# Side-chain preferences of a nanobody against the OpdA carrier domain

A helical methionine, flanked by leucines and charged residues, gives this binding site its character. The target is the carrier domain of the hybrid PKS-NRPS synthetase OpdA from *Penicillium oxalicum*, and the binder is a nanobody. All structures and binding effects described here are model predictions, not experimental findings.

Target sequence: PKLSLRQSELRILWEKVLPPTSHPLMAESDFFLEGGNSLRLLKLQHAIKESMGTSITTRELYEASTLQKMTMLVDLER

Starting nanobody: EVQLVESGGGLVQPGGSLRLSCAASGRTDGILLTGWFRQAPGKGRELVASISSDGDSTYYPDSVEGRFTISRDNAKRMVYLQMNSLRAEDTAVYYCAALARRRGGGLELYWGQGTQVTVSS

Structure prediction before any mutation:
């Protein structure tokens, strides 16, 4: 699967907070189906702020929980 | 649910211009942002422009910055992509997509069926 550069940047952050996966994360991968939870989402929020400079609420991240949707939100909110 | 219909694709020579249109219908009041993606053969979908529902924020990747301009007309529920200085590598199917709230909560990404843009001599 081919991720955009921005999706790949966000995927790296997902991989830092999620448990190891047996398959590559794809655009349609869902953070919670890949082992995410409320605590891991908070860690992801922090990582997004530190690495990408974007402040996004946990509600927004929860609602846009696939890699593709979350990347669109992060890109626009910077 | 949101329905999106693209138009304006076609064949154009290098250096030329095209304007794509995306008409939105259905439950459009929940749209947070609309974007244009493109997909060339054998490649993944690449976001090339996005615009917030209020029009205040736009995003472009480096590959199209300065050549593509996204705009919206809320009264007509239209989003446009002005593509200038077109190159062969811009050849792709272009899709309109909207990130919008669903009735049960959460955000969903709705897609149009695509319009072909071909840049060739």
């Amino acid at each position: 699967p081919k991720l955009s550069l921005r999706q790949s940047e966000l995927r790296i952050l997902w991989e830092k907070v999620l448990p190891p996966t047996s398959h590559p994360l794809m655009a349609e991968s869902d953070f919670f189906l890949e082992g995410g939870n409320s605590l891991r989402l908070l860690k992801l929020q922090h990582a997004i702020k530190e690495s990408m400079g974007t402040s996004i609420t946990t509600r927004e991240l929860y609602e846009a929980s696939t890699l593709q949707k979350m990347t669109m939100l992060v890109d626009l909110e910077r | 649910e949101v329905q999106l219909v693209e138009s304006g694709g076609g064949l154009v020579q290098p250096g030329g211009s095209l304007r794509l249109s995306c008409a939105a219908s259905g439950r459009t009041d929940g749209i947070l942002l609309t974007g244009w993606f493109r997909q060339a053969p054998g490649k993944g979908r690449e976001l090339v422009a996005s615009i917030s529902s209020d029009g205040d924020s736009t995003y472009y990747p480096d590959s199209v910055e300065g050549r593509f301009t996204i705009s919206r007309d809320n009264a007509k529920r239209m989003v446009y992509l002005q593509m200038n200085s077109l190159r062969a590598e811009d050849t792709a199917v272009y899709y309109c997509a909207a990130l919008a709230r669903r009735r049960g909560g959460g955000l969903e990404l709705y897609w149009g069926q695509g319009t072909q843009v071909t840049v060739s001599s």

Numbering is sequential along each chain, not by an antibody scheme. Initially, the nanobody's Leu33, Phe37 and Leu109 rest against target Met72, while its Arg101 and Glu108 form salt bridges with target Glu63 and Lys69. Each candidate carries one nanobody mutation and is compared with the current lead, which at first is the starting design.

## 1. Position 107 in CDR3

With p.Leu107Trp, predicted binding is much weaker. The original leucine lies against target Glu63 and Ala64, and its backbone hydrogen-bonds to Glu63 and Lys69. The tryptophan candidate cannot be placed reliably, perhaps because a rigid indole is too bulky to fit where the backbone approaches so closely.

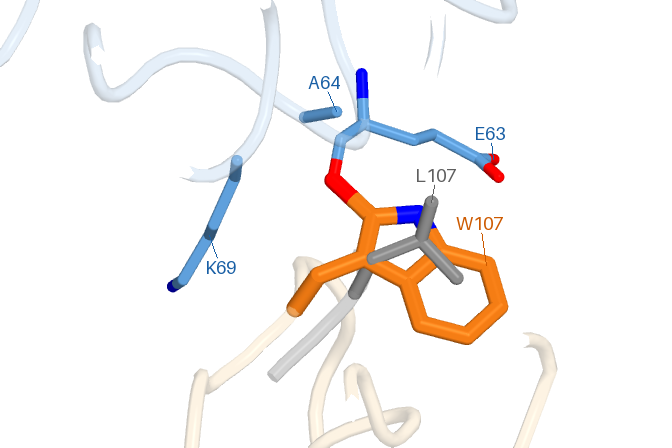
The p.Leu107Trp mutation near target Glu63, Ala64 and Lys69, with the old side chain gray, the new one orange and target residues blue. The close-ups each come from a single predicted structure, whose polar contacts are dashed; the description keeps to bonds found in a majority of the models.

## 2. Position 57 in CDR2

The mutation p.Ser57Asp makes predicted binding much weaker. Serine sits against target Leu76, whereas aspartate yields no dependable model of the complex. A carboxylate is plausibly unwelcome beside this leucine and its acidic neighbours, Asp75 and Glu77. The starting design remains the current lead.

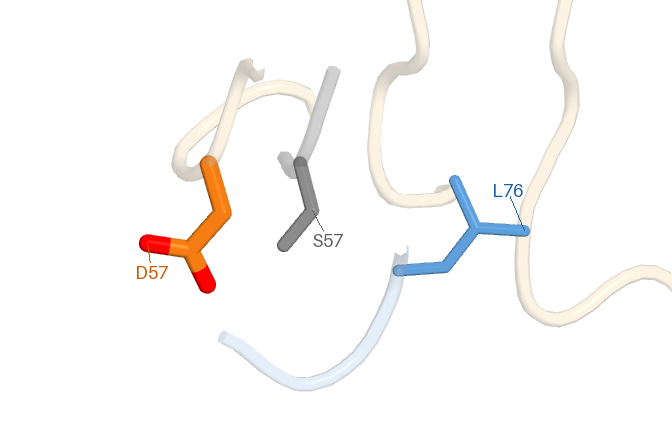
The p.Ser57Asp mutation beside target Leu76.

## 3. Position 33 in CDR1

Predicted binding is stronger with p.Leu33Ile. Leucine contacts target Met72 and Leu76; isoleucine keeps both and also reaches Leu73. Moving the branch nearer the backbone appears to fit this hydrophobic helix face better without adding bulk. This candidate becomes the current lead.

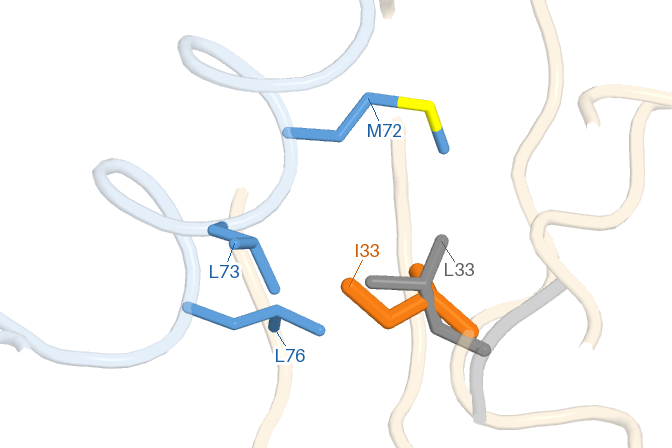
The p.Leu33Ile mutation with target Met72, Leu73 and Leu76.

## 4. Position 107 in CDR3

Introducing p.Leu107Met gives stronger predicted binding. In the current lead, leucine touches target Glu63 and hydrogen-bonds through its backbone to Lys69. Methionine retains these interactions, recovers the Ala64 contact and the backbone bond to Glu63, and extends to Leu73. Nanobody Leu99 also gains contact with target Met72. A slender, flexible chain probably settles where tryptophan could not, and Met107 joins Ile33 in the current lead.

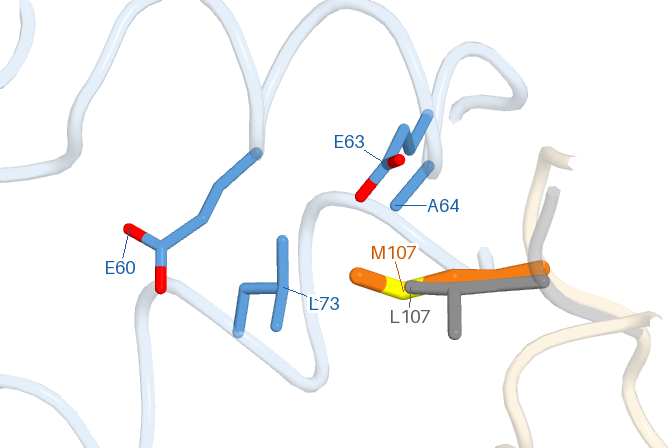
The p.Leu107Met mutation among target Glu60, Glu63, Ala64 and Leu73.

## 5. Position 51 in CDR2

Predicted binding is essentially unchanged by p.Ile51Val. Both side chains only graze target Leu76, so removing a carbon presumably costs little at the interface. The current lead keeps isoleucine.

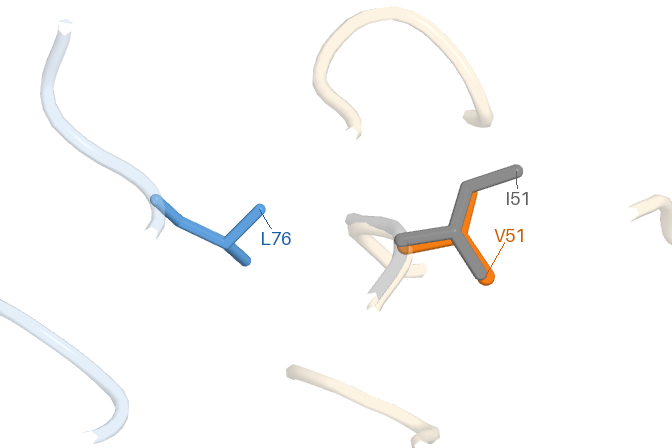
The p.Ile51Val mutation near target Leu76.

## 6. Position 57 in CDR2

With p.Ser57Val, predicted binding is weaker. Valine makes fuller contact with target Leu76, which serine only brushes in the current lead, but nanobody Leu99 loses its contact with target Met72. The branched side chain may shift the nanobody, trading central packing for a peripheral gain. Serine is retained.

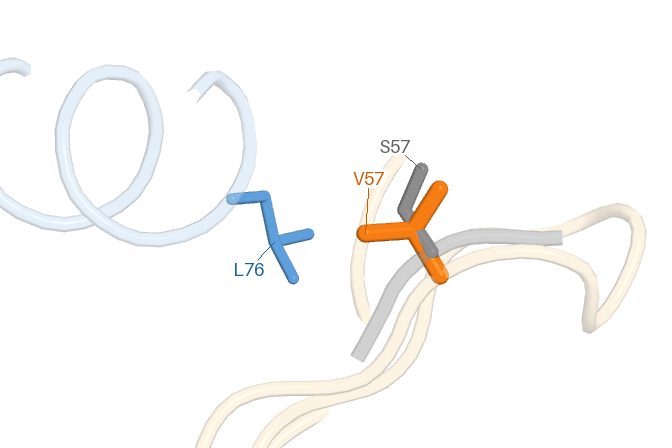
The p.Ser57Val mutation beside target Leu76.

## 7. Position 59 in CDR2

The p.Tyr59Ile candidate has much weaker predicted binding. Tyrosine rests on target Asp75, and its replacement leaves the binding orientation uncertain. A shorter aliphatic group may be unable to reproduce the ring's broad contact with this charged patch. The mutation is discarded.

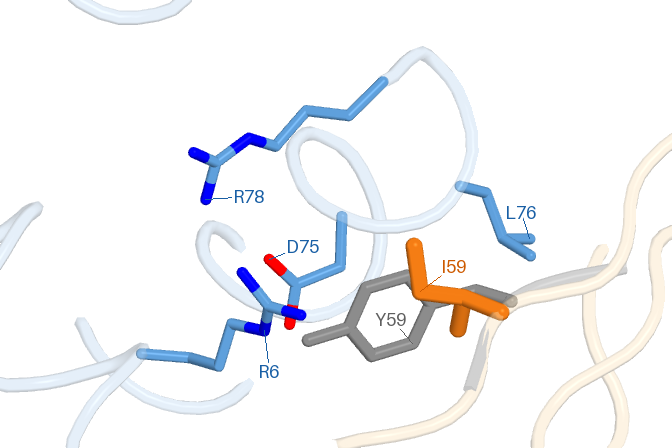
The p.Tyr59Ile mutation with target Arg6, Asp75, Leu76 and Arg78.

## 8. Position 99 in CDR3

After p.Leu99Tyr, predicted binding is much weaker. Leucine nestles against target Lys69, Met72 and Leu73, whereas no trustworthy arrangement emerges for tyrosine. A larger, hydroxyl-bearing ring would probably crowd this central, largely nonpolar space. Leucine stays.

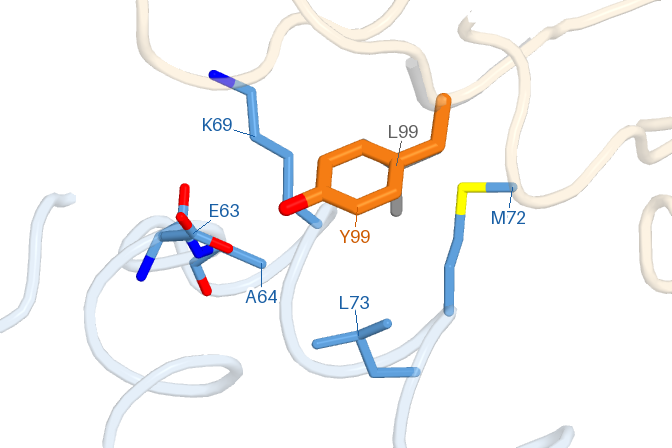
The p.Leu99Tyr variant laid onto the earlier design's pose, with target Glu63, Ala64, Lys69, Met72 and Leu73.

## 9. Position 108 in CDR3

The mutation p.Glu108Gln leaves predicted binding much weaker. Glutamate forms a salt bridge with target Lys69, which neutral glutamine scarcely reaches; elsewhere, nanobody Ser57 settles against target Leu76. The lost charge pair is conspicuous, but these contacts alone do not establish the cause of so large a decline. The current lead is unchanged.

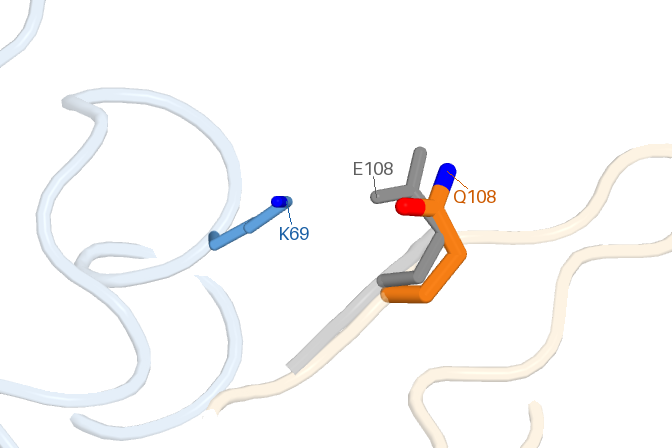
The p.Glu108Gln mutation opposite target Lys69.

## 10. Position 109 in CDR3

Predicted binding is weaker with p.Leu109Ile. Both isomers contact target Gln68, Lys69 and Met72, so the contacts do not explain the difference. The branching that helped at position 33 may fit less comfortably here, and leucine is kept.

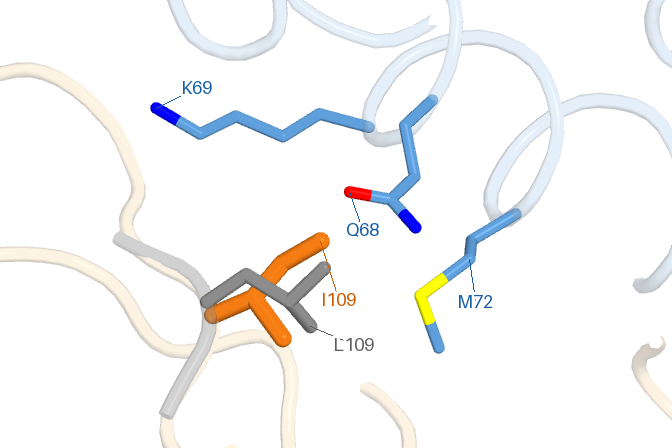
The p.Leu109Ile mutation with target Gln68, Lys69 and Met72.

## 11. Position 50 in CDR2

For p.Ser50Thr, predicted binding is much weaker. Serine makes only glancing contact with target Leu76, yet the threonine candidate has no well-defined bound position. There may be too little room for an added methyl group, although the contacts do not demonstrate this. The mutation is not adopted.

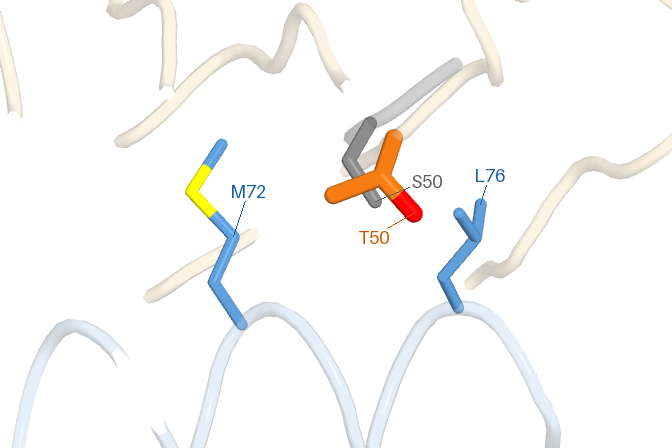
The p.Ser50Thr mutation near target Met72 and Leu76.

## 12. Position 59 in CDR2

Introducing p.Tyr59Arg results in much weaker predicted binding. Where tyrosine rests on target Asp75, arginine hydrogen-bonds to that residue's backbone and lies against Asp75, Leu76 and Arg78. However, it also brings positive charge close to Arg78. Repulsion may contribute, and the similar result with isoleucine suggests that the aromatic ring itself matters. Tyrosine remains.

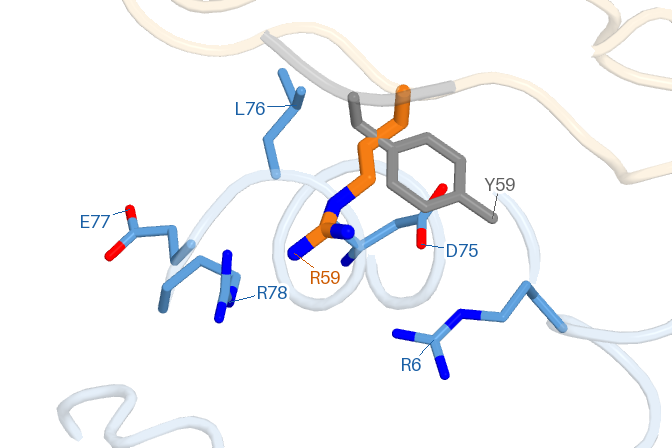
The p.Tyr59Arg mutation among target Arg6, Asp75, Leu76, Glu77 and Arg78.

## 13. Position 57 in CDR2

With p.Ser57Lys, predicted binding is stronger. Serine only skims target Leu76, whereas lysine lies along Leu76 and Glu77 and forms a salt bridge with the latter. Its methylene chain suits the leucine, and its amine complements the acid. This reading fits the earlier results, since aspartate brings the opposite charge and valine offers packing without a charge pair. Lys57 enters the current lead alongside Ile33 and Met107.

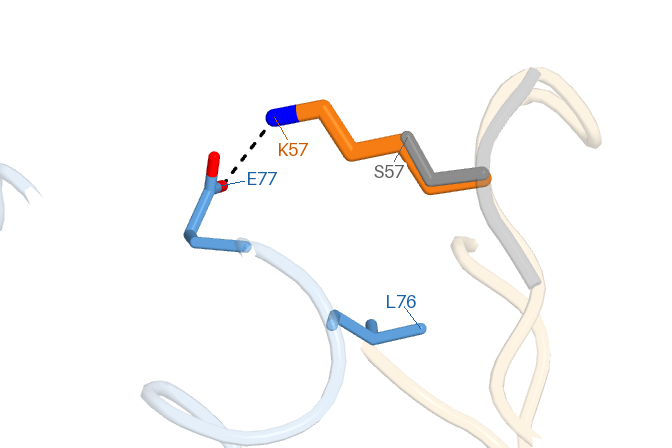
The p.Ser57Lys mutation with target Leu76 and Glu77.

## 14. Position 108 in CDR3

The mutation p.Glu108Asp leaves predicted binding about the same. The shorter acid loses the salt bridge and makes only marginal contact with target Lys69, while nanobody Arg102 now lies near that like-charged lysine. Neither change carries an evident net cost, but without a gain the current lead keeps glutamate.

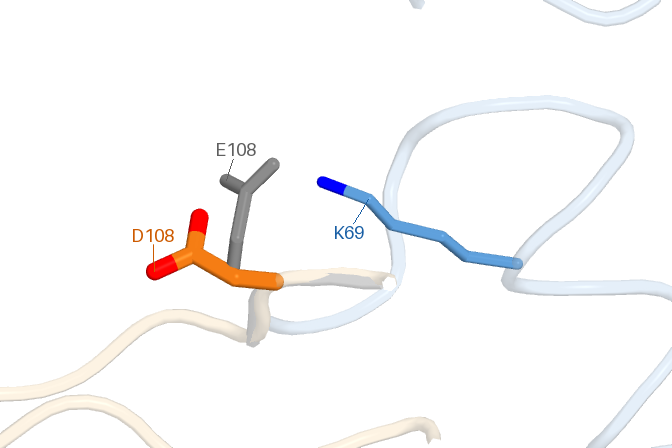
The p.Glu108Asp mutation opposite target Lys69.

## 15. Position 108 in CDR3

Predicted binding is little changed by p.Glu108Ser. Serine likewise gives up the salt bridge, hardly reaching target Lys69, and nanobody Arg102 again approaches the lysine. The bridge therefore seems dispensable in this lead. The glutamine result remains unexplained, though that candidate lacked Lys57 and is not strictly comparable. Glutamate is retained.

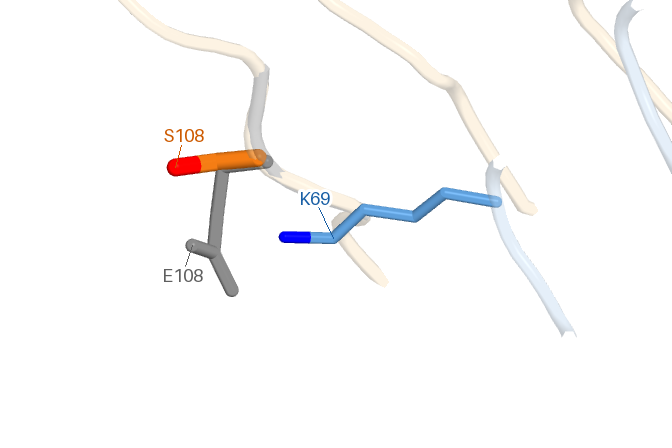
The p.Glu108Ser mutation opposite target Lys69.

## 16. Position 53 in CDR2

With p.Ser53Gly, predicted binding stays about level. Neither residue makes persistent contact with the target, which probably explains the indifference. The current lead keeps serine.

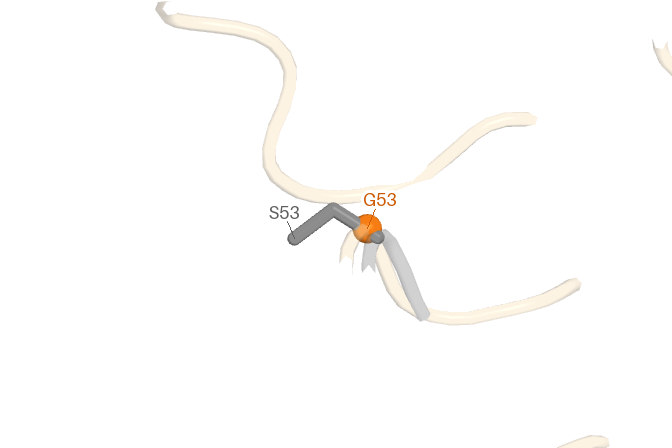
The p.Ser53Gly mutation, with no target residue close enough to be drawn.

## The final design and the target's preferences

The best design is candidate 13, which combines p.Leu33Ile, p.Leu107Met and p.Ser57Lys. Its interface is modelled with confidence, and its predicted binding is much stronger than that of the starting nanobody.

Final nanobody: EVQLVESGGGLVQPGGSLRLSCAASGRTDGILITGWFRQAPGKGRELVASISSDGDKTYYPDSVEGRFTISRDNAKRMVYLQMNSLRAEDTAVYYCAALARRRGGGMELYWGQGTQVTVSS

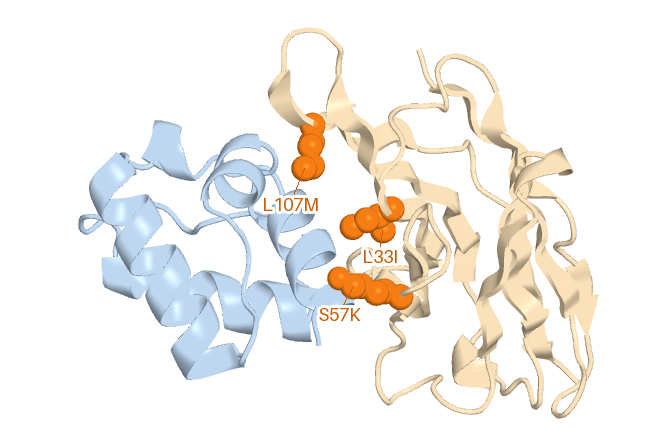
The final complex, with the target pale blue, the nanobody pale orange and side chains that differ from the start shown as orange spheres.

The predictions favor closely fitted hydrophobic side chains over target Met72, Leu73 and Leu76, with isoleucine at nanobody position 33 and leucine at 99 and 109. At 107 they favor flexible methionine, with the backbone hydrogen-bonded to target Glu63 and Lys69. Nanobody Phe37 against target Met72 and Arg101 paired with target Glu63 also form part of the interface, but neither is varied here.

At the rim, the predictions favor lysine at nanobody position 57 facing target Glu77, tyrosine at 59 against target Arg6, Asp75 and Arg78, and a small serine at 50. Position 108 accepts glutamate, aspartate or serine, while 51 and 53 tolerate the smaller residues tried.

The changes to avoid, according to these predictions, are large aromatics at nanobody positions 99 and 107, aspartate or valine at 57, isoleucine or arginine at 59, threonine at 50, isoleucine at 109 and, at least alongside Ser57, glutamine at 108.